Nanobody mutations at a loop of ribosomal protein uL24

An arginine, with a long stem for packing and a charged tip for salt bridges, marks the loop where this nanobody meets its target, the bacterial large ribosomal subunit protein uL24. All structures and binding effects here are computed, and only experiments could confirm them.

Target: MNVKKNDEVMVIAGKDRSTRGRPRRGRVLEVRADSDRIIVDGINTMRRAVRQTQRIRQAGIVESPGPIHVSNVMLVCPNCDAPTRVGHRVRSNGRKVRVCKKCGKDVDE

Starting nanobody: QLQLVESGGGLVQAGGSMRLSCAASRNIDDYTMGWHRQAPGKQRELVAKITEGIPYYADSVKGRFTISRDNTKNTVYLQMNSLKVEDTAVYYCAASDMFTGESYWGQGTQVTVSS

This is the structural model for those sequences.
Amino acid sequence: MNVKKNDEVMVIAGKDRSTRGRPRRGRVLEVRADSDRIIVDGINTMRRAVRQTQRIRQAGIVESPGPIHVSNVMLVCPNCDAPTRVGHRVRSNGRKVRVCKKCGKDVDE
Amino acid sequence: QLQLVESGGGLVQAGGSMRLSCAASRNIDDYTMGWHRQAPGKQRELVAKITEGIPYYADSVKGRFTISRDNTKNTVYLQMNSLKVEDTAVYYCAASDMFTGESYWGQGTQVTVSS
């Protein structure tokens, strides 16, 4: 999976897909590698009822982002600000890092 | 195709303030807008950018500069406070298409900070 927590992504498919006049981008909050799904801030917002508990003093409706499949997004390169595919390279210290295929710069620090 | 025209530059005393404006020739809703600067003999560097109302600033200008945009006027602003001599540069407005990454640049406006 080429998407990590705290990446910015753009939604390119599904019900939240970006279109001209309505770009849909967000920060990855969570990665679920075993199901190829991610949680993206502000995307696929789900409503659920919350019952009163000792911690929640008033029952109500809460909203939170639901999972989306990783194939529905593209990484937004922090250097060129474009949705991009990524390649990989190995640094001199042996570390494998992601590389933006549009601008050629490392995505990882 | 997208044209950007900067204005508001000039001469200012150190410690002073200046506001730059950038007028775009068409709607900027789908663009990340930004300001870059180039001092004599130096490479152009990012100063600030703003995507859908969320700004980012270079460390050298944090707390002193504020980027904002008014999409109804197709205009981007850079409010520069507490100016220093090292802020002297040509300031360029830039736009990056959020879908393609294609970049557009203005011709620049000179900012000169005197001590």

Numbering is sequential along each chain, not by an antibody scheme, and residues are the nanobody's unless marked as the target's. That arginine is target Arg20. Each trial is compared with the baseline, the best design so far.

1. What does threonine in place of Phe99 do in CDR3? Prediction: It is computed to be strongly unfavorable. The phenyl ring lies against target Met10, Ser18, Thr19, Arg20 and Pro23, whereas the variant has no reliable bound position. Threonine is probably too small to cover this patch.

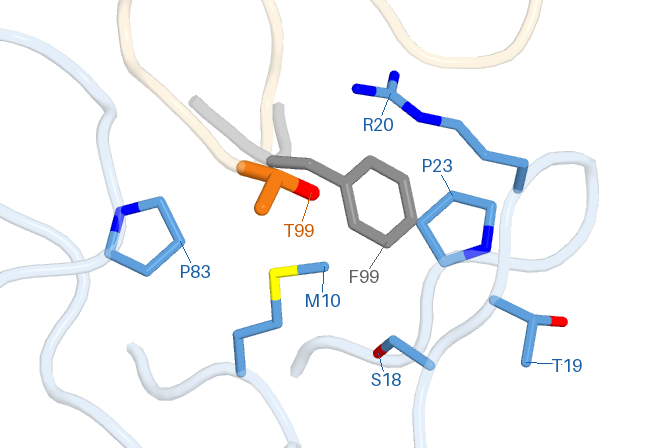
Threonine (orange) in place of Phe99 (gray) is overlaid on the baseline pose, with target Met10, Arg20 and Pro23 in blue. Dashes in these pictures mark polar contacts in a single prediction; the text goes by what most predictions agree on, which may be fewer bonds.

2. How does arginine in place of Tyr56, in CDR2, fare? Prediction: This mutation is computed to be favorable, and Arg56 joins the baseline. Neither side chain holds a lasting contact with the target, so the contacts do not explain the gain.

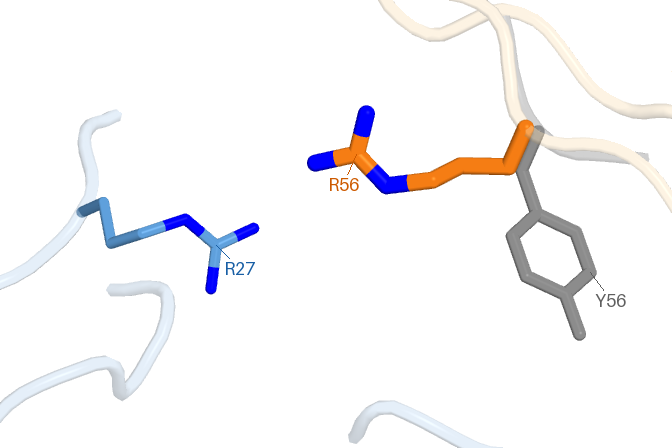
Arginine in place of Tyr56 is shown with target Arg27.

3. What if CDR3 takes lysine in place of Ser96 and glutamine in place of Met98? Prediction: The pair is computed to be unfavorable. Ser96 only grazes target Cys80 and Asp81, while lysine hydrogen-bonds to the former's backbone and rests against the latter. Glutamine keeps methionine's packing against target Pro23 and Arg25 but loses its backbone hydrogen bond to that arginine. The loss may outweigh the additions, though neither mutation is isolated.

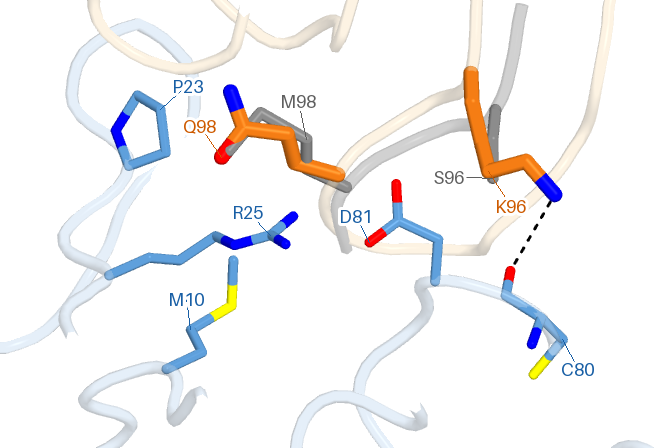
Lysine in place of Ser96 and glutamine in place of Met98 appear with target Pro23, Arg25, Cys80 and Asp81.

4. What comes of phenylalanine in place of Met98? Prediction: The swap is computed to be highly unfavorable. Methionine's fit against target Pro23 and Arg25 gives way to an uncertain complex. Both side chains are hydrophobic, suggesting that a slim, flexible shape matters here.

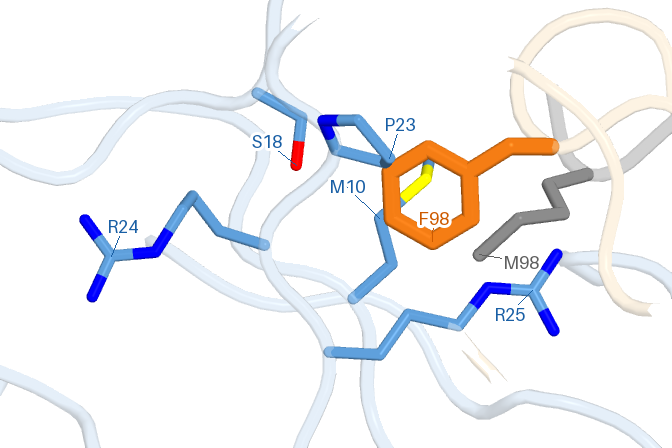
Phenylalanine in place of Met98 is drawn with target Pro23 and Arg25.

5. What about arginine in place of both Asp30, in CDR1, and Phe99? Prediction: Together they are computed to be strongly unfavorable. Asp30 forms a salt bridge with target Arg20 and a hydrogen bond to the backbone of target Gly21, and Phe99 leans on the same loop. The variant cannot be placed confidently. Charge repulsion is plausible, but losing the phenyl ring could be enough.

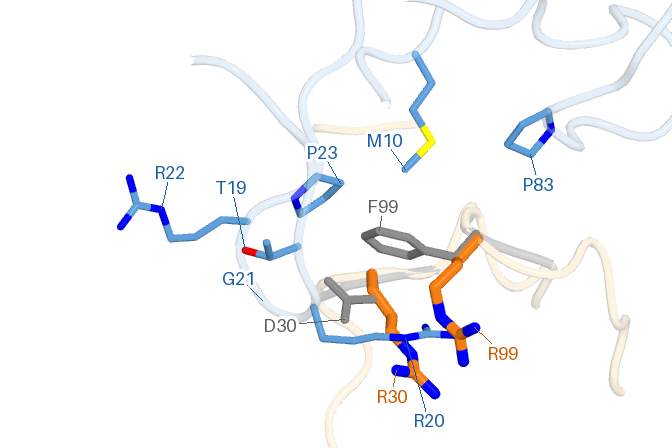
Arginines in place of Asp30 and Phe99 are overlaid on the baseline pose with target Arg20, Gly21 and Pro23.

6. How does tyrosine in place of Met98 compare? Prediction: It is computed to be unfavorable by a wide margin. No dependable arrangement replaces methionine's contacts with target Pro23 and Arg25. As with phenylalanine, a rigid ring seems ill suited to a spot where flexible glutamine still packs.

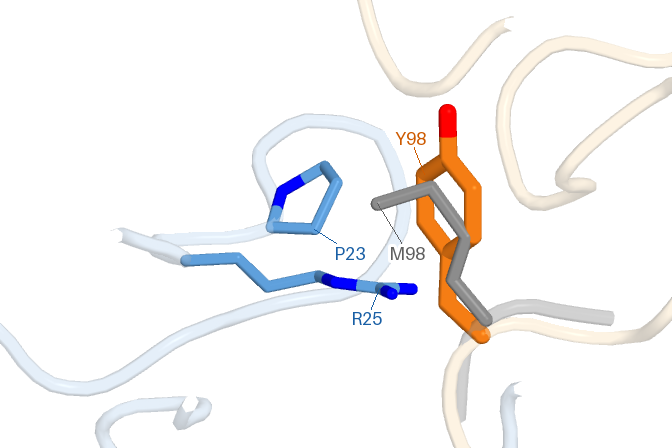
Tyrosine in place of Met98 appears with target Pro23 and Arg25.

7. What follows from leucine in place of Gly101, in CDR3? Prediction: Leucine is computed to be very unfavorable. Glycine just brushes target Ala82, yet the variant's docking becomes uncertain. There may be no room for a side chain, or the loop may need glycine's backbone freedom.

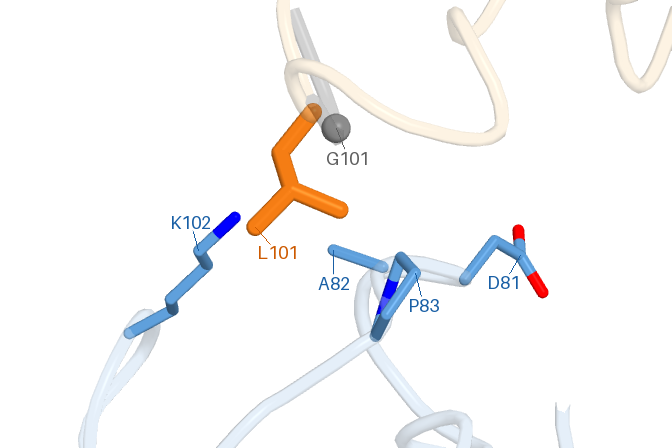
Leucine in place of Gly101 is overlaid on the baseline pose with target Ala82 and Lys102.

8. What happens with arginine in place of Asp29, in CDR1, and glutamate in place of Ser96? Prediction: The combination is computed to be strongly unfavorable. Asp29 skims target Pro23, and Ser96 skims target Cys80 and Asp81; the variant finds no convincing fit. Arginine near the target's basic loop and glutamate near its aspartate could each be repelled, and their effects cannot be separated.

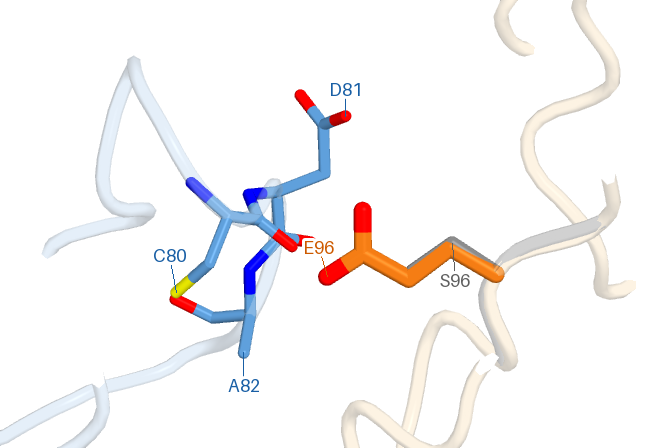
Glutamate in place of Ser96 is overlaid on the baseline pose with target Cys80 and Asp81.

9. What is the effect of lysine in place of Glu52, in CDR2? Prediction: This charge reversal is computed to be highly unfavorable. Glu52 makes only glancing contact with target Pro23, too little to explain why the complex becomes ill defined. Its negative charge may complement the target's nearby arginines.

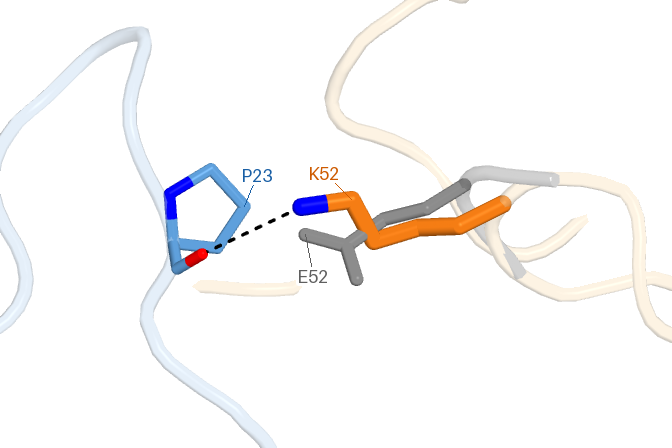
Lysine in place of Glu52 is shown with target Pro23.

10. How does isoleucine in place of Asp29 fare? Prediction: It is computed to be favorable, and Ile29 joins Arg56 in the baseline. Aspartate hardly reaches target Pro23, whereas isoleucine settles against target Gly21. Glycine leaves its backbone accessible, and a nonpolar side chain can probably cover it without the cost of burying a charge.

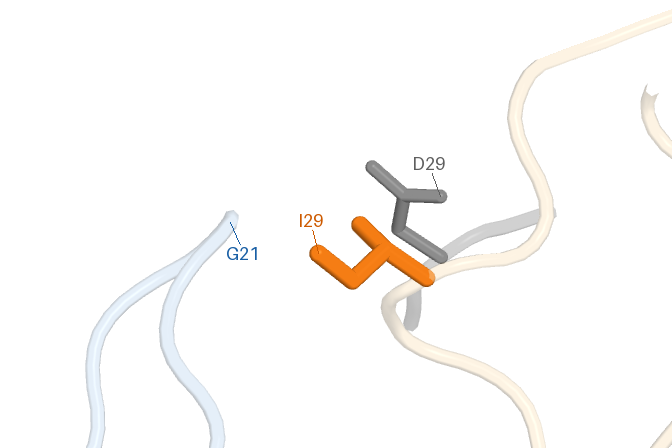
Isoleucine in place of Asp29 is shown with target Gly21.

11. What does aspartate in place of Phe99 do? Prediction: Aspartate is computed to be very unfavorable. The ring's packing on target Met10 and the Arg20 loop has no reliable replacement. Even beside an arginine, this position appears to need broad nonpolar surface more than an opposite charge.

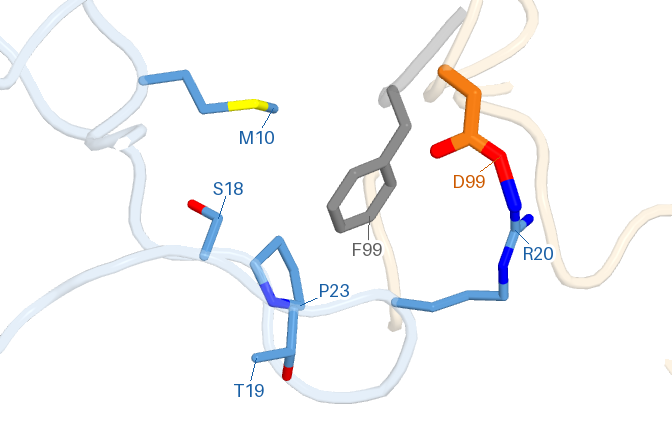
Aspartate in place of Phe99 appears with target Met10, Arg20 and Pro23.

12. What about tryptophan in place of Phe99 with tyrosine in place of Gly101? Prediction: The double mutation is computed to be strongly unfavorable. In the baseline, Phe99 covers the patch around target Met10, and Gly101 lightly touches target Cys80, Ala82 and Lys102. The variant has no clear bound orientation, perhaps through crowding. Given the leucine result, replacing glycine could suffice, so tryptophan cannot be judged alone.

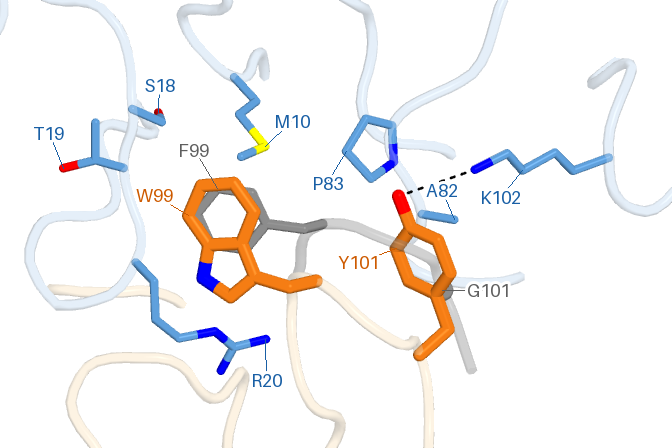
Tryptophan in place of Phe99 and tyrosine in place of Gly101 appear with target Met10, Arg20, Ala82 and Lys102.

13. What results from tryptophan in place of Glu52 and arginine in place of Gly101? Prediction: These mutations are computed to be highly unfavorable. Glu52 grazes target Pro23, Arg24 and Arg25, and Gly101 grazes target Cys80, Ala82 and Lys102; the variant's placement is unresolved. Lost negative charge or added bulk at either position could be responsible.

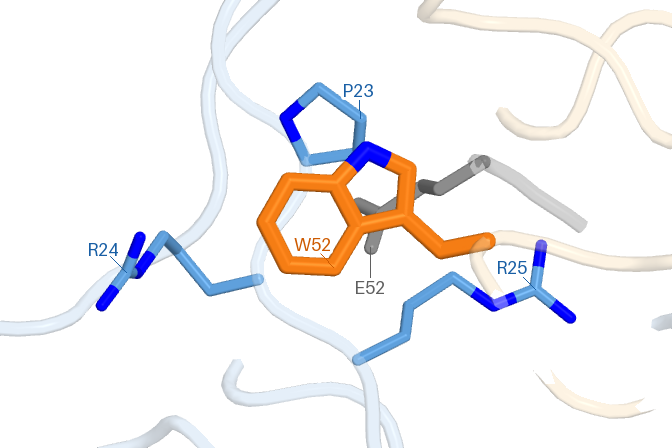
Tryptophan in place of Glu52 is drawn with target Pro23, Arg24 and Arg25.

14. And arginine in place of Gly101 alone? Prediction: By itself it is computed to be strongly unfavorable. Glycine's light contacts again give way to an uncertain complex. This could account for trial 13, and the similar result with leucine points to space or backbone shape more than charge.

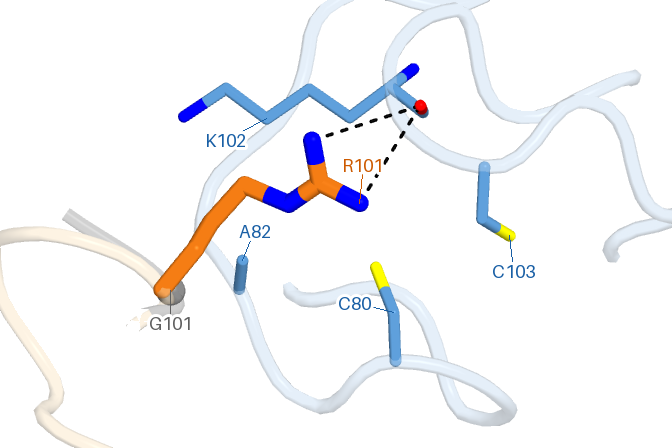
Arginine in place of Gly101 appears with target Cys80, Ala82 and Lys102.

15. How does tyrosine in place of Phe99 compare? Prediction: The added hydroxyl is computed to be unfavorable. The ring still meets target Met10, Ser18, Thr19 and Arg20, and gains a hydrogen bond to that threonine's backbone, but no longer packs against target Pro23. Elsewhere, Arg56 gains a salt bridge to target Glu8 while Asp30 loses its bridge to target Arg20. Accommodating the hydroxyl seems to shift the interface at a net cost.

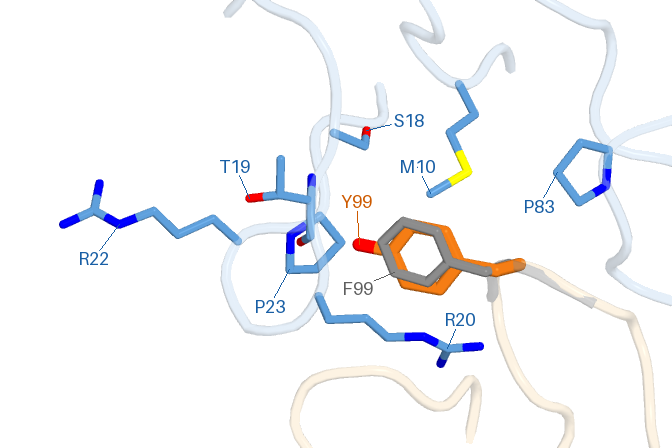
Tyrosine in place of Phe99 is shown with target Met10, Thr19, Arg20 and Pro23.

16. What comes of methionine in place of Arg56 with isoleucine in place of Asp97, in CDR3? Prediction: The pair is computed to be very unfavorable. Arg56 has no regular partner, Asp97 forms a salt bridge with target Arg20, and the variant lacks a trustworthy pose. Losing that bridge is the likelier cause, though it is not tested separately.

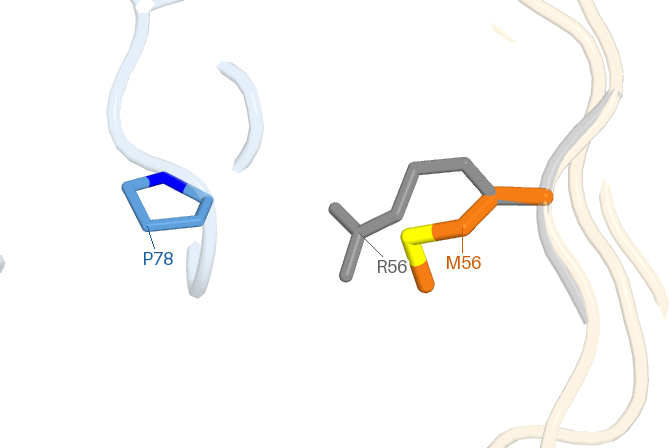
Methionine in place of Arg56 is overlaid on the baseline pose with target Pro78.

17. What if CDR2 takes serine in place of Thr51 and histidine in place of Arg56? Prediction: Together they are computed to be favorable, and both enter the baseline. Thr51 only brushes target Glu8 and Arg25, whereas serine hydrogen-bonds to that glutamate. Position 56 still has no persistent contact. Elsewhere, Thr32 gains packing against target Asp81, Ile54 against target Gly26, and Ser96 gains a hydrogen bond to target Asp81. The smaller serine may allow closer seating, but histidine could contribute too.

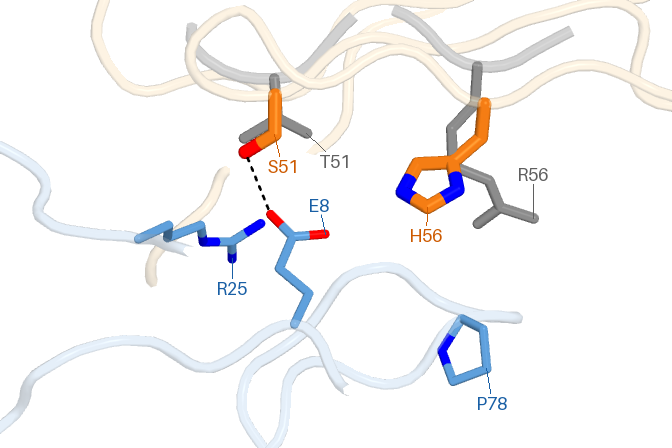
Serine in place of Thr51 and histidine in place of Arg56 appear with target Glu8, Arg25 and Pro78.

18. What does asparagine in place of Phe99 do? Prediction: It is computed to be strongly unfavorable. Without the ring against target Met10 and the Arg20 loop, no well-defined complex emerges. Like threonine and aspartate, asparagine is probably too small and polar.

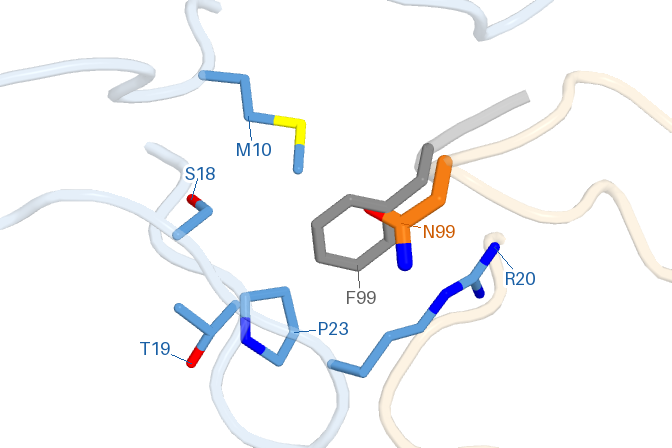
Asparagine in place of Phe99 is overlaid on the baseline pose with target Met10, Arg20 and Pro23.

The best design has isoleucine in place of Asp29, serine in place of Thr51 and histidine in place of Tyr56, and is computed to be far more favorable than the start.

Final nanobody: QLQLVESGGGLVQAGGSMRLSCAASRNIIDYTMGWHRQAPGKQRELVAKISEGIPHYADSVKGRFTISRDNTKNTVYLQMNSLKVEDTAVYYCAASDMFTGESYWGQGTQVTVSS

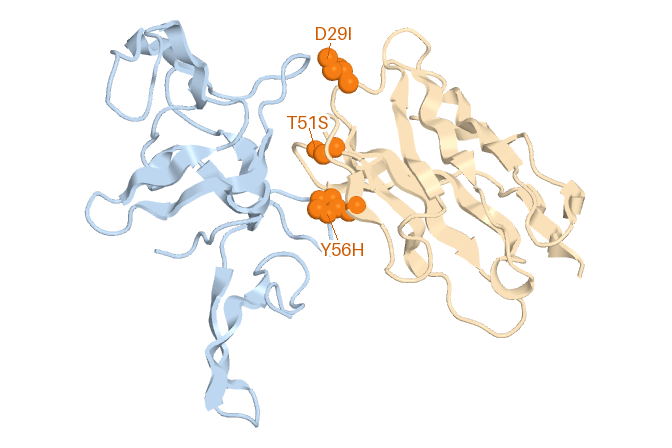
The whole final complex shows the target in pale blue and the nanobody in pale orange, with side chains that differ from the start as orange spheres.

The predictions favor a binder that surrounds target Arg20, with acidic side chains at 30 and 97 for salt bridges and phenylalanine at 99 to pack against it and target Met10 and Pro23. They favor flexible methionine at 98 against target Pro23 and Arg25, glycine at 101 and glutamate at 52. Around this core, Lys49, Thr32 and Ser96 engage target Asp81, and the Thr100 backbone hydrogen-bonds to target Lys102. Nonpolar Ile29 suits target Gly21, and small, polar Ser51, tested only alongside His56, reaches target Glu8. The predictions argue against small or polar replacements at 99, aromatic rings at 98, bulky side chains at 101 and positive charge at 52.